# A nanobody on the helical face of a HEAT repeat protein

The starting design is a nanobody that lays its three CDR loops across the helices of its target, a HEAT repeat domain-containing protein from Spirurina, possibly one domain of a longer chain.

Target sequence: MAAVGHLRKDLITCYIYLLEHENDHSRKGACRALGVLNSGRSLDALAFVAANDPVLSVREEAIQALHKMGHDIDDLANFETTKI

Starting nanobody: QVQLQESGGGLVQAGGSLRLSCAASGSAFRPDEMGWYRQAPGKQRELVAAIDIDGDTDYANSVKGRFTISRDNAANTVYLQMNSLKPEDTAVYYCNVEYLFRASPGYDYWGQGTQVTVSS

Co-folded model of the target and the binder:
Amino acid sequence: MAAVGHLRKDLITCYIYLLEHENDHSRKGACRALGVLNSGRSLDALAFVAANDPVLSVREEAIQALHKMGHDIDDLANFETTKI
Amino acid sequence: QVQLQESGGGLVQAGGSLRLSCAASGSAFRPDEMGWYRQAPGKQRELVAAIDIDGDTDYANSVKGRFTISRDNAANTVYLQMNSLKPEDTAVYYCNVEYLFRASPGYDYWGQGTQVTVSS
């Protein structure tokens, strides 16, 4: 039903915005939530966080979220800023 | 800086078909939502069809069963197959794309528009 689908999309959107929150616990929680929600809308954002978040535990959480969703970071667009 | 390249408009007889295309470039991220709006002279711009990255679609009631939206996520391109066209479908059709992550709030991009004209 349309109302339930709209609510789920709004929730996914809110968690994608939380990936940019200043608090690392909030960003890490958002990674976990997006991994459970398993929407293609979060893939590029999670890949970016996995490559670039300043906090190691947030990067690890993003990698685990991607794996839960069935994705390897290497299968997504390369977002690393320093790769040799 | 996102750029949109629209194509596929033109003049067609009633009952005919057209296929619109819109390709987004200039971002490392794939668009979260892509679609078309249309505006006829003297009317408000209205949603025609939208599709998100998961393939979920939304259609205006006036086009359901006649128009089909699809997207190629690898090419960041959205397509609108318009069948059984009517004179009432005559409008300028605008491509719209939306990015959620690392975007300003309410940040979306609009094409310059392509004319679709359906004659009797």

Residues are numbered sequentially along each chain, without an antibody numbering scheme. Nothing here is measured: the structures and outcomes all come from structure prediction.

CDR1 lies by the target's Asp44, Phe48 and Phe79. CDR2 reaches the target's Lys9 and the stretch from Ser39 to Arg41, while CDR3 covers the helix running from Thr13 to Glu20 and extends to Ala45 and Phe48. Each step makes one or two swaps in the parent sequence, the best design so far, and is compared with it.

## Across the three loops

What happens when Asp54→Pro in CDR2 is paired with Arg102→Gln in CDR3? Predicted binding is reduced. In the parent, Asp54 hydrogen-bonds to the target's Ser39 and the backbone of Gly40, while Arg102 lies against target Phe48 and bonds through its own backbone to Glu20. Proline has no polar side chain and glutamine is shorter than arginine, so either could be responsible. The variant cannot be placed reliably on the target, and the parent stays.

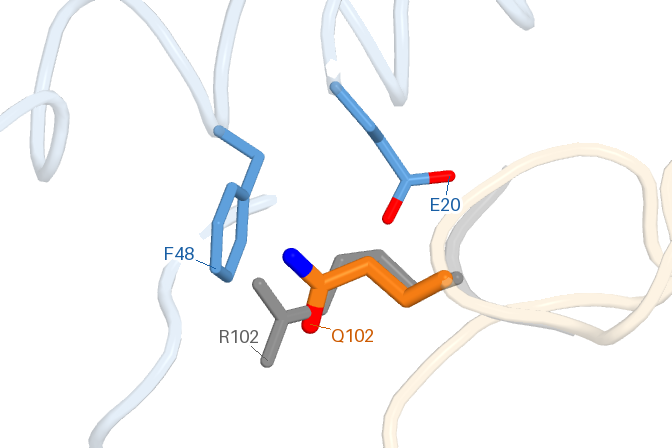
Arg102→Gln beside the target's Glu20 and Phe48, with the old side chain in gray, the new one in orange and target residues in blue. In every panel, a dashed line is a polar contact in that particular model; the discussion ignores those that don't recur across predictions.

How does Phe29→Gly in CDR1 fare? It brings a large predicted loss. The Phe29 ring rests against the target's Asp44, Phe48 and Phe79, forming a small aromatic cluster with the two phenylalanines. Glycine removes the ring and makes the backbone more flexible, and no dependable binding position emerges. The buried ring probably helps anchor this loop.

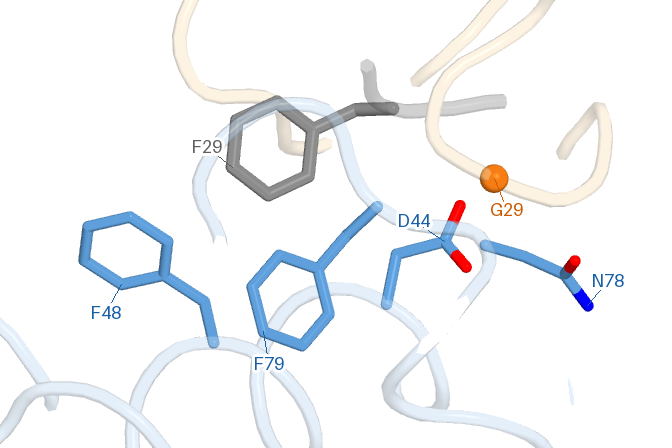
Phe29→Gly near the target's Asp44, Phe48 and Phe79.

What about Phe101→Leu, in CDR3? The calculation strongly disfavors it. Phe101 sits among the target's Ile16, Leu19, Glu20, Ala45 and Phe48, a mostly nonpolar patch between helices. Leucine is hydrophobic too, yet the modelled complex becomes uncertain. This suggests that the patch needs the reach and flat shape of the ring as well as its nonpolar character.

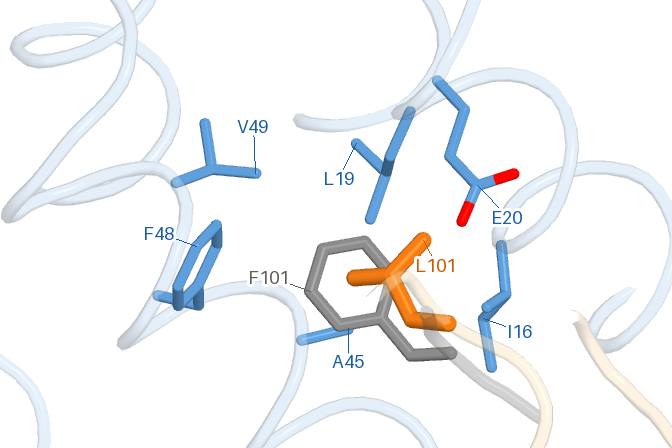
Phe101→Leu among the target's Ile16, Leu19, Glu20, Ala45 and Phe48.

And Phe101→Arg at the same spot? Predicted binding is greatly reduced, with no clear docking arrangement. Arginine is long and could in principle pair with the target's Glu20, but it would bring a charge into largely hydrocarbon surroundings. Its flexible chain is probably a poor substitute for the ring.

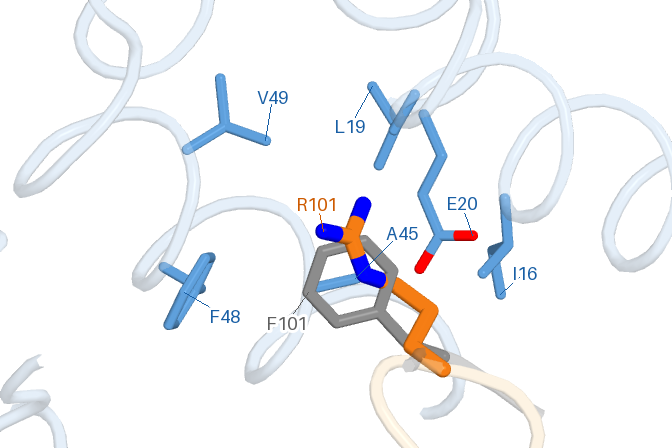
Phe101→Arg with the target's Ile16, Leu19, Glu20, Ala45 and Phe48.

## CDR3 and its neighbors

How does the design respond to Asp56→Tyr in CDR2 together with Arg102→Thr? The pair is disfavored by the calculation. Asp56 touches the target's Lys9, and tyrosine takes away a negative charge beside that lysine. Threonine is probably too short to cover target Phe48 as Arg102 does. The variant's placement is unresolved, and the two effects cannot be separated.

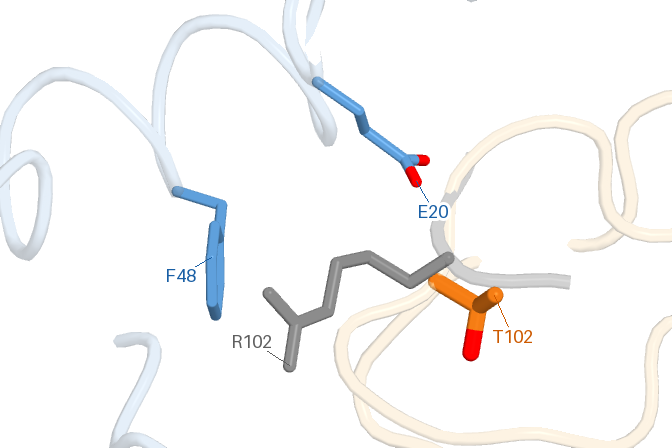
Arg102→Thr, one of this step's two swaps, near the target's Glu20 and Phe48.

What does Ser104→Arg do, further along CDR3? Predicted binding is essentially unchanged. Neither serine nor arginine keeps a steady contact with the target, so the added charge has no lasting partner there. The nanobody does shift its position, but to no advantage, and Ser104 is kept.

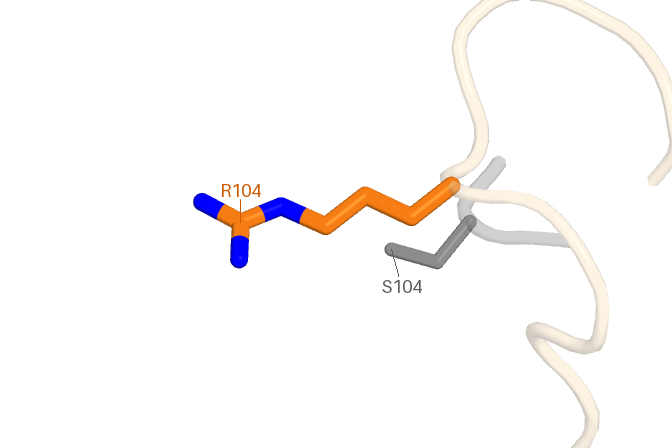
Ser104→Arg, with no target residue close enough to be drawn.

Now suppose Arg30→Pro in CDR1 comes with Phe101→Ile: what follows? A large predicted loss. Arg30 lies against the target's Asp44 and holds it with both a salt bridge and a backbone hydrogen bond. Proline has neither the charge nor a backbone NH, and isoleucine, like leucine, lacks the ring at position 101. Either swap could account for a complex that no longer settles into a trustworthy arrangement.

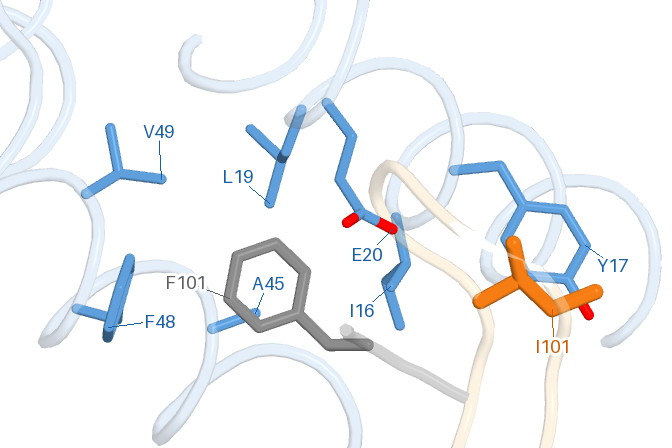
Phe101→Ile, with the variant laid onto the earlier design's pose, near the target's Ile16, Leu19, Glu20 and Phe48.

## The rim and center of the interface

What comes of Asp54→Glu in CDR2? Predicted binding holds about level. Glutamate keeps the hydrogen bonds to the target's Ser39 and Gly40 backbone, while its close contact moves from Ser39 to Gly40 and Arg41. The site seems to accept a carboxylate on either length of side chain. With nothing gained, Asp54 remains.

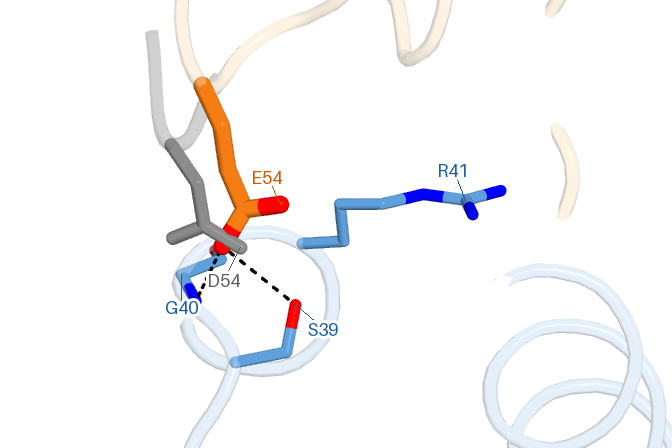
Asp54→Glu beside the target's Ser39, Gly40 and Arg41.

Does Ala28→Thr in CDR1 make a difference? The calculation finds little to choose between them. Alanine touches Phe79 in a target loop, and threonine does the same. Its extra methyl and hydroxyl find no new partner, so the parent sequence keeps alanine.

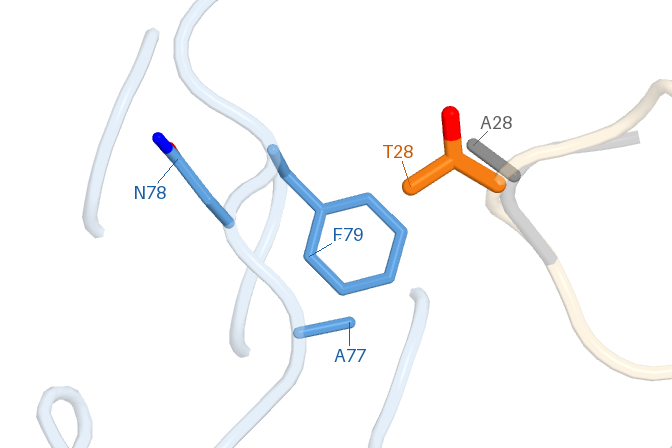
Ala28→Thr near the target's Ala77, Asn78 and Phe79.

What if Arg102→Phe is made on its own? The result is a predicted loss. A ring might be expected to suit the target's Phe48, and the backbone group that bonds to target Glu20 is still present, yet the nanobody's position becomes doubtful. Since this swap stands alone, it shows that position 102 matters in the model. Arginine's length, flexibility or positive charge near Glu20 may be what counts, which would also fit the glutamine and threonine variants.

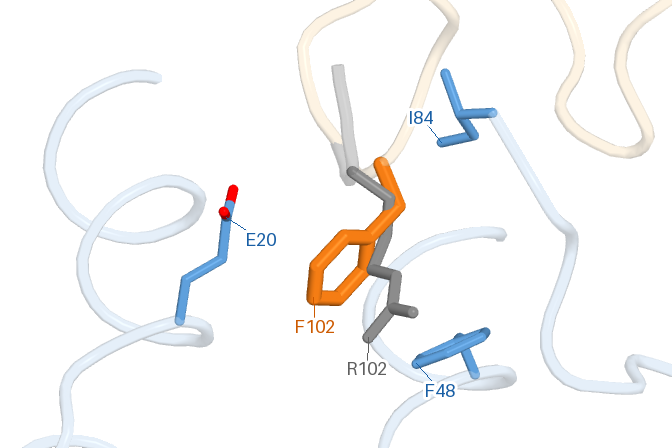
Arg102→Phe with the target's Glu20, Phe48 and Ile84.

How is Arg30→Ile received? It is heavily disfavored by the calculation. Isoleucine keeps the backbone NH that proline lacks, but it cannot form a salt bridge with the target's Asp44, and no convincing complex is found. The arginine side chain itself therefore appears to be important.

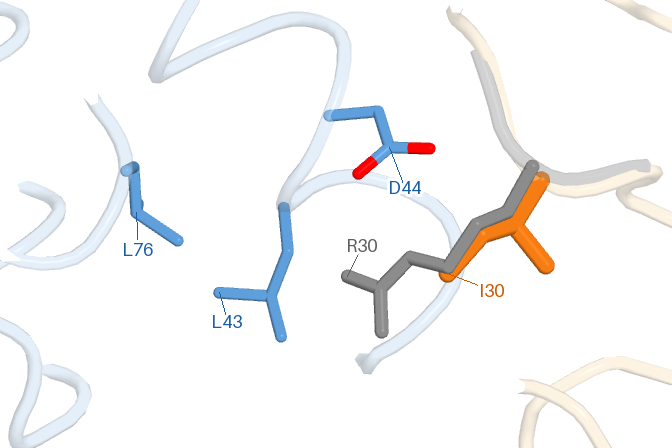
Arg30→Ile near the target's Leu43, Asp44 and Leu76.

Where does Asp52→Ile in CDR2, combined with Arg102→Thr, leave the design? Predicted binding falls sharply. Asp52 forms a salt bridge with the target's Lys9, which isoleucine cannot do, and the Arg102 side chain is again taken away from target Phe48. The model cannot place this variant with assurance. The drop exceeds that of the other pair containing Thr102, hinting that Asp52 matters, though it is not changed alone.

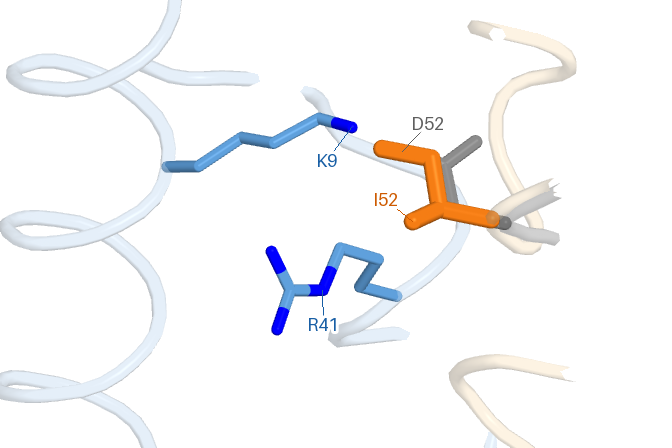
Asp52→Ile, with the variant laid onto the earlier design's pose, near the target's Lys9 and Arg41.

What happens with two larger side chains in CDR3, Leu100→Tyr and Phe101→Trp? Predicted binding is reduced. Leu100 lies along the target's Thr13, Ile16 and Tyr17, next to the patch that Phe101 fills. Enlarging both may crowd this surface, but the modelled complex is too uncertain to show that. The loss is milder than with the nonaromatic replacements at 101, in keeping with a preference for a ring, although the paired swap limits the comparison.

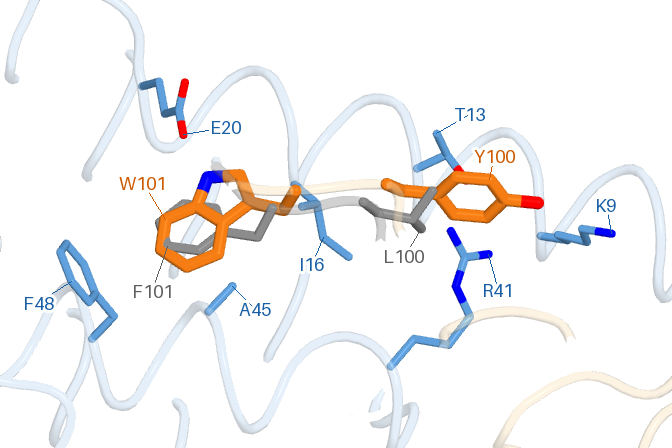
Leu100→Tyr and Phe101→Trp near the target's Thr13, Ile16, Glu20, Ala45 and Phe48.

## Around CDR1 and CDR2

What is the effect of Ala28→Pro in CDR1 along with Tyr107→Gln in CDR3? It is a predicted gain, and both swaps enter the parent sequence. Pro28 only grazes the target's Phe79 and Thr81, and position 107 has no steady target contact before or after. Elsewhere, however, the nanobody's Asp32 gains a salt bridge with target Arg41. Proline restricts the backbone and may set CDR1 in a shape that allows this pairing, but neither swap can be credited alone.

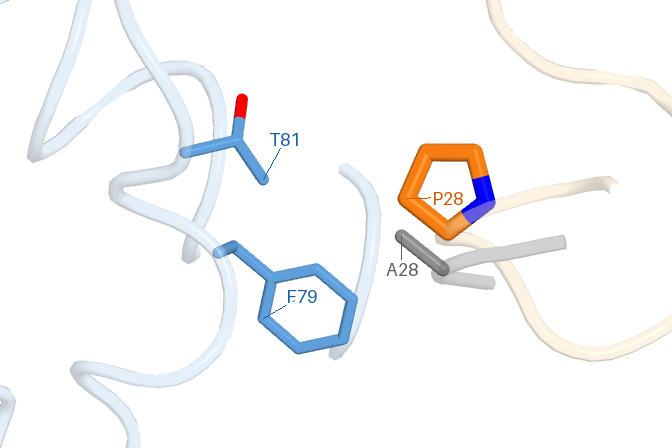
Ala28→Pro beside the target's Phe79 and Thr81.

How does this new parent take Ile53→Phe in CDR2? Predicted binding is improved, and Phe53 is carried forward. In the parent, Ile53 touches only the target's Arg41, whereas the ring covers Gly40 as well. Glycine leaves the helix backbone exposed, and an aromatic face can lie well against both that surface and an arginine side chain. The broader fit is a likely source of the gain.

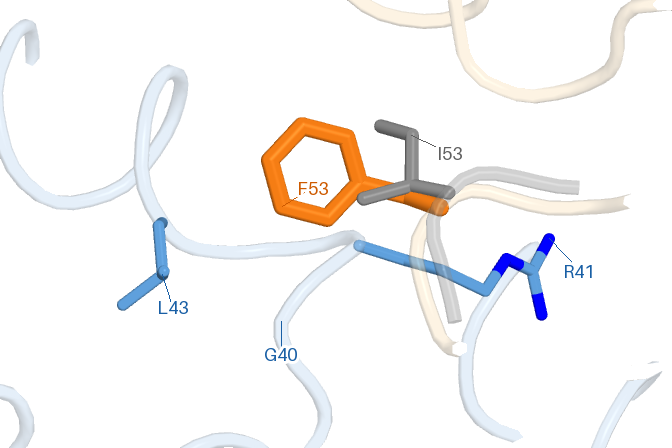
Ile53→Phe with the target's Gly40, Arg41 and Leu43.

What about Pro28→Ser with Arg30→Lys, both in CDR1? The calculation disfavors the pair. Serine still touches the target's Phe79. Lysine keeps the backbone hydrogen bond to target Asp44 but loses the salt bridge and close contact, and a new salt bridge from the nanobody's Glu33 to target Lys9 does not make up the difference. Positive charge alone may be insufficient at position 30, though losing the rigid proline could also contribute.

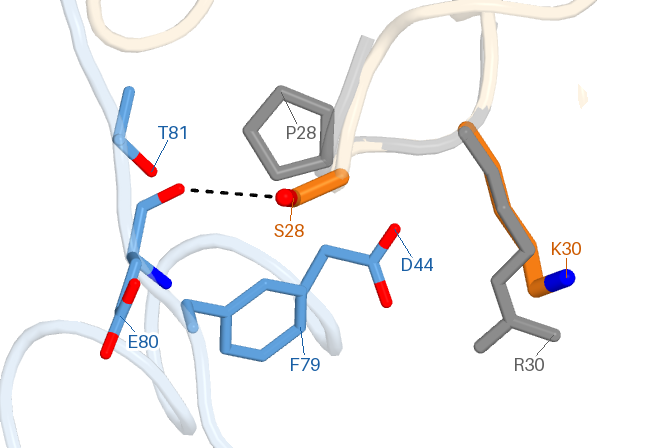
Pro28→Ser and Arg30→Lys near the target's Asp44, Phe79 and Thr81.

And if the swap is Phe29→Ala? The predicted loss is large. Alanine no longer reaches the target's Phe48 and just brushes Asp44 and Phe79. The nanobody's Glu33 pairs with target Lys9 and its Asp54 meets target Arg41, without rescuing the design. Because alanine does not loosen the backbone as glycine does, the missing ring is the simplest explanation for both results.

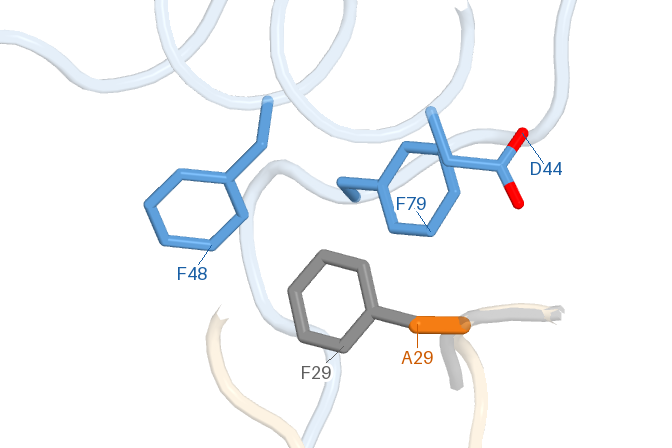
Phe29→Ala beside the target's Asp44, Phe48 and Phe79.

What does Asp54→Trp do, right next to Phe53? Predicted binding is much reduced, and the docking becomes unreliable. Tryptophan cannot accept the hydrogen bonds that aspartate makes at the target's Ser39 and Gly40, and its bulk may get in the way. Together with the glutamate and proline variants, this suggests that position 54 needs a hydrogen-bond acceptor.

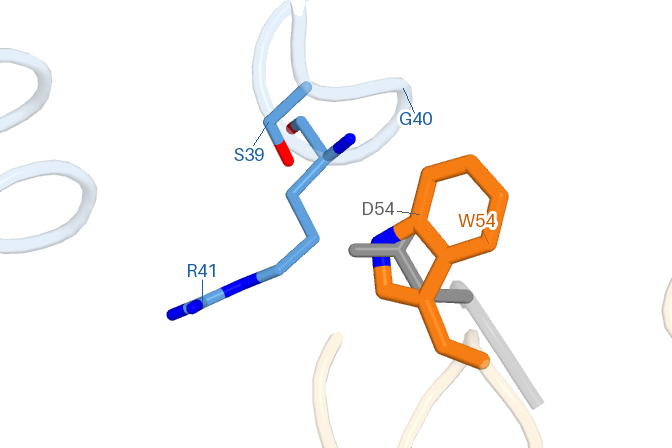
Asp54→Trp near the target's Ser39, Gly40 and Arg41.

How does Asp32→Tyr in CDR1 turn out? It is strongly disfavored by the calculation. Tyrosine rests against the target's Arg41 and makes a hydrogen bond to Thr13, but the salt bridge from Asp32 to Arg41 is gone. The charge pair appears to be worth more than the contacts replacing it, so Asp32 stays.

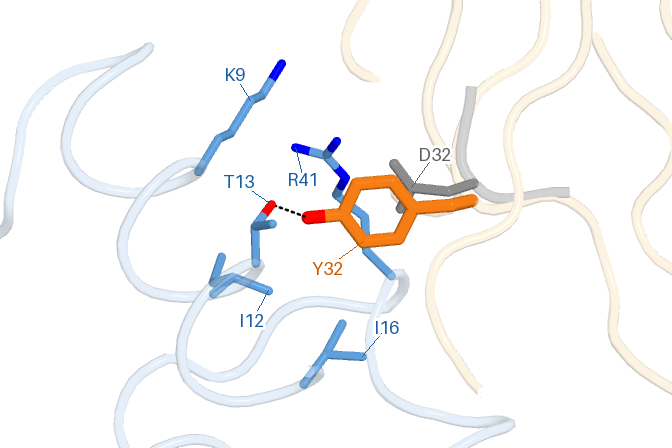
Asp32→Tyr among the target's Lys9, Thr13, Ile16 and Arg41.

## What this target wants from a binder

The best design carries Ala28→Pro, Ile53→Phe and Tyr107→Gln. Its predicted binding is greatly improved over the start, with moderate confidence in the modelled interface.

Final nanobody: QVQLQESGGGLVQAGGSLRLSCAASGSPFRPDEMGWYRQAPGKQRELVAAIDFDGDTDYANSVKGRFTISRDNAANTVYLQMNSLKPEDTAVYYCNVEYLFRASPGQDYWGQGTQVTVSS

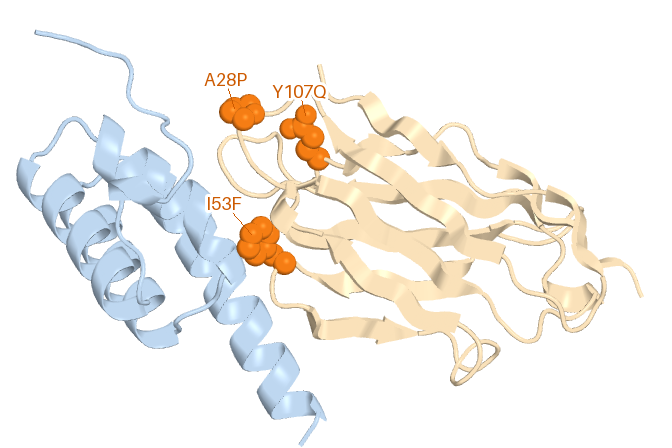
The whole final complex, with the target in pale blue, the binder in pale orange and the side chains that differ from the start as orange spheres.

The predictions favor phenylalanine at three nanobody positions. Phe29 meets the target's Phe48 and Phe79, Phe53 covers Gly40 and Arg41, and Phe101 fills the patch around Ile16, Leu19, Ala45, Phe48 and, in this design, Val49. Beside it, Leu100 supplies a nonpolar surface for the target's Thr13, Ile16 and Tyr17.

Around these rings, the predictions favor matched polar groups: Arg30 for the target's Asp44, Asp32 for Arg41, an aspartate or glutamate at 54 for Ser39 and Gly40, and Arg102 by Glu20 and Phe48. Asp52 opposite target Lys9 is supported less directly, and Pro28 and Gln107 are favored only as a pair. Position 104 seems to have some freedom.

The calculations argue against shrinking the rings at 29 and 101, putting a charge at 101, enlarging 100 and 101 together, or trading the charged side chains at 30, 32, 54 and 102 for nonpolar or aromatic ones.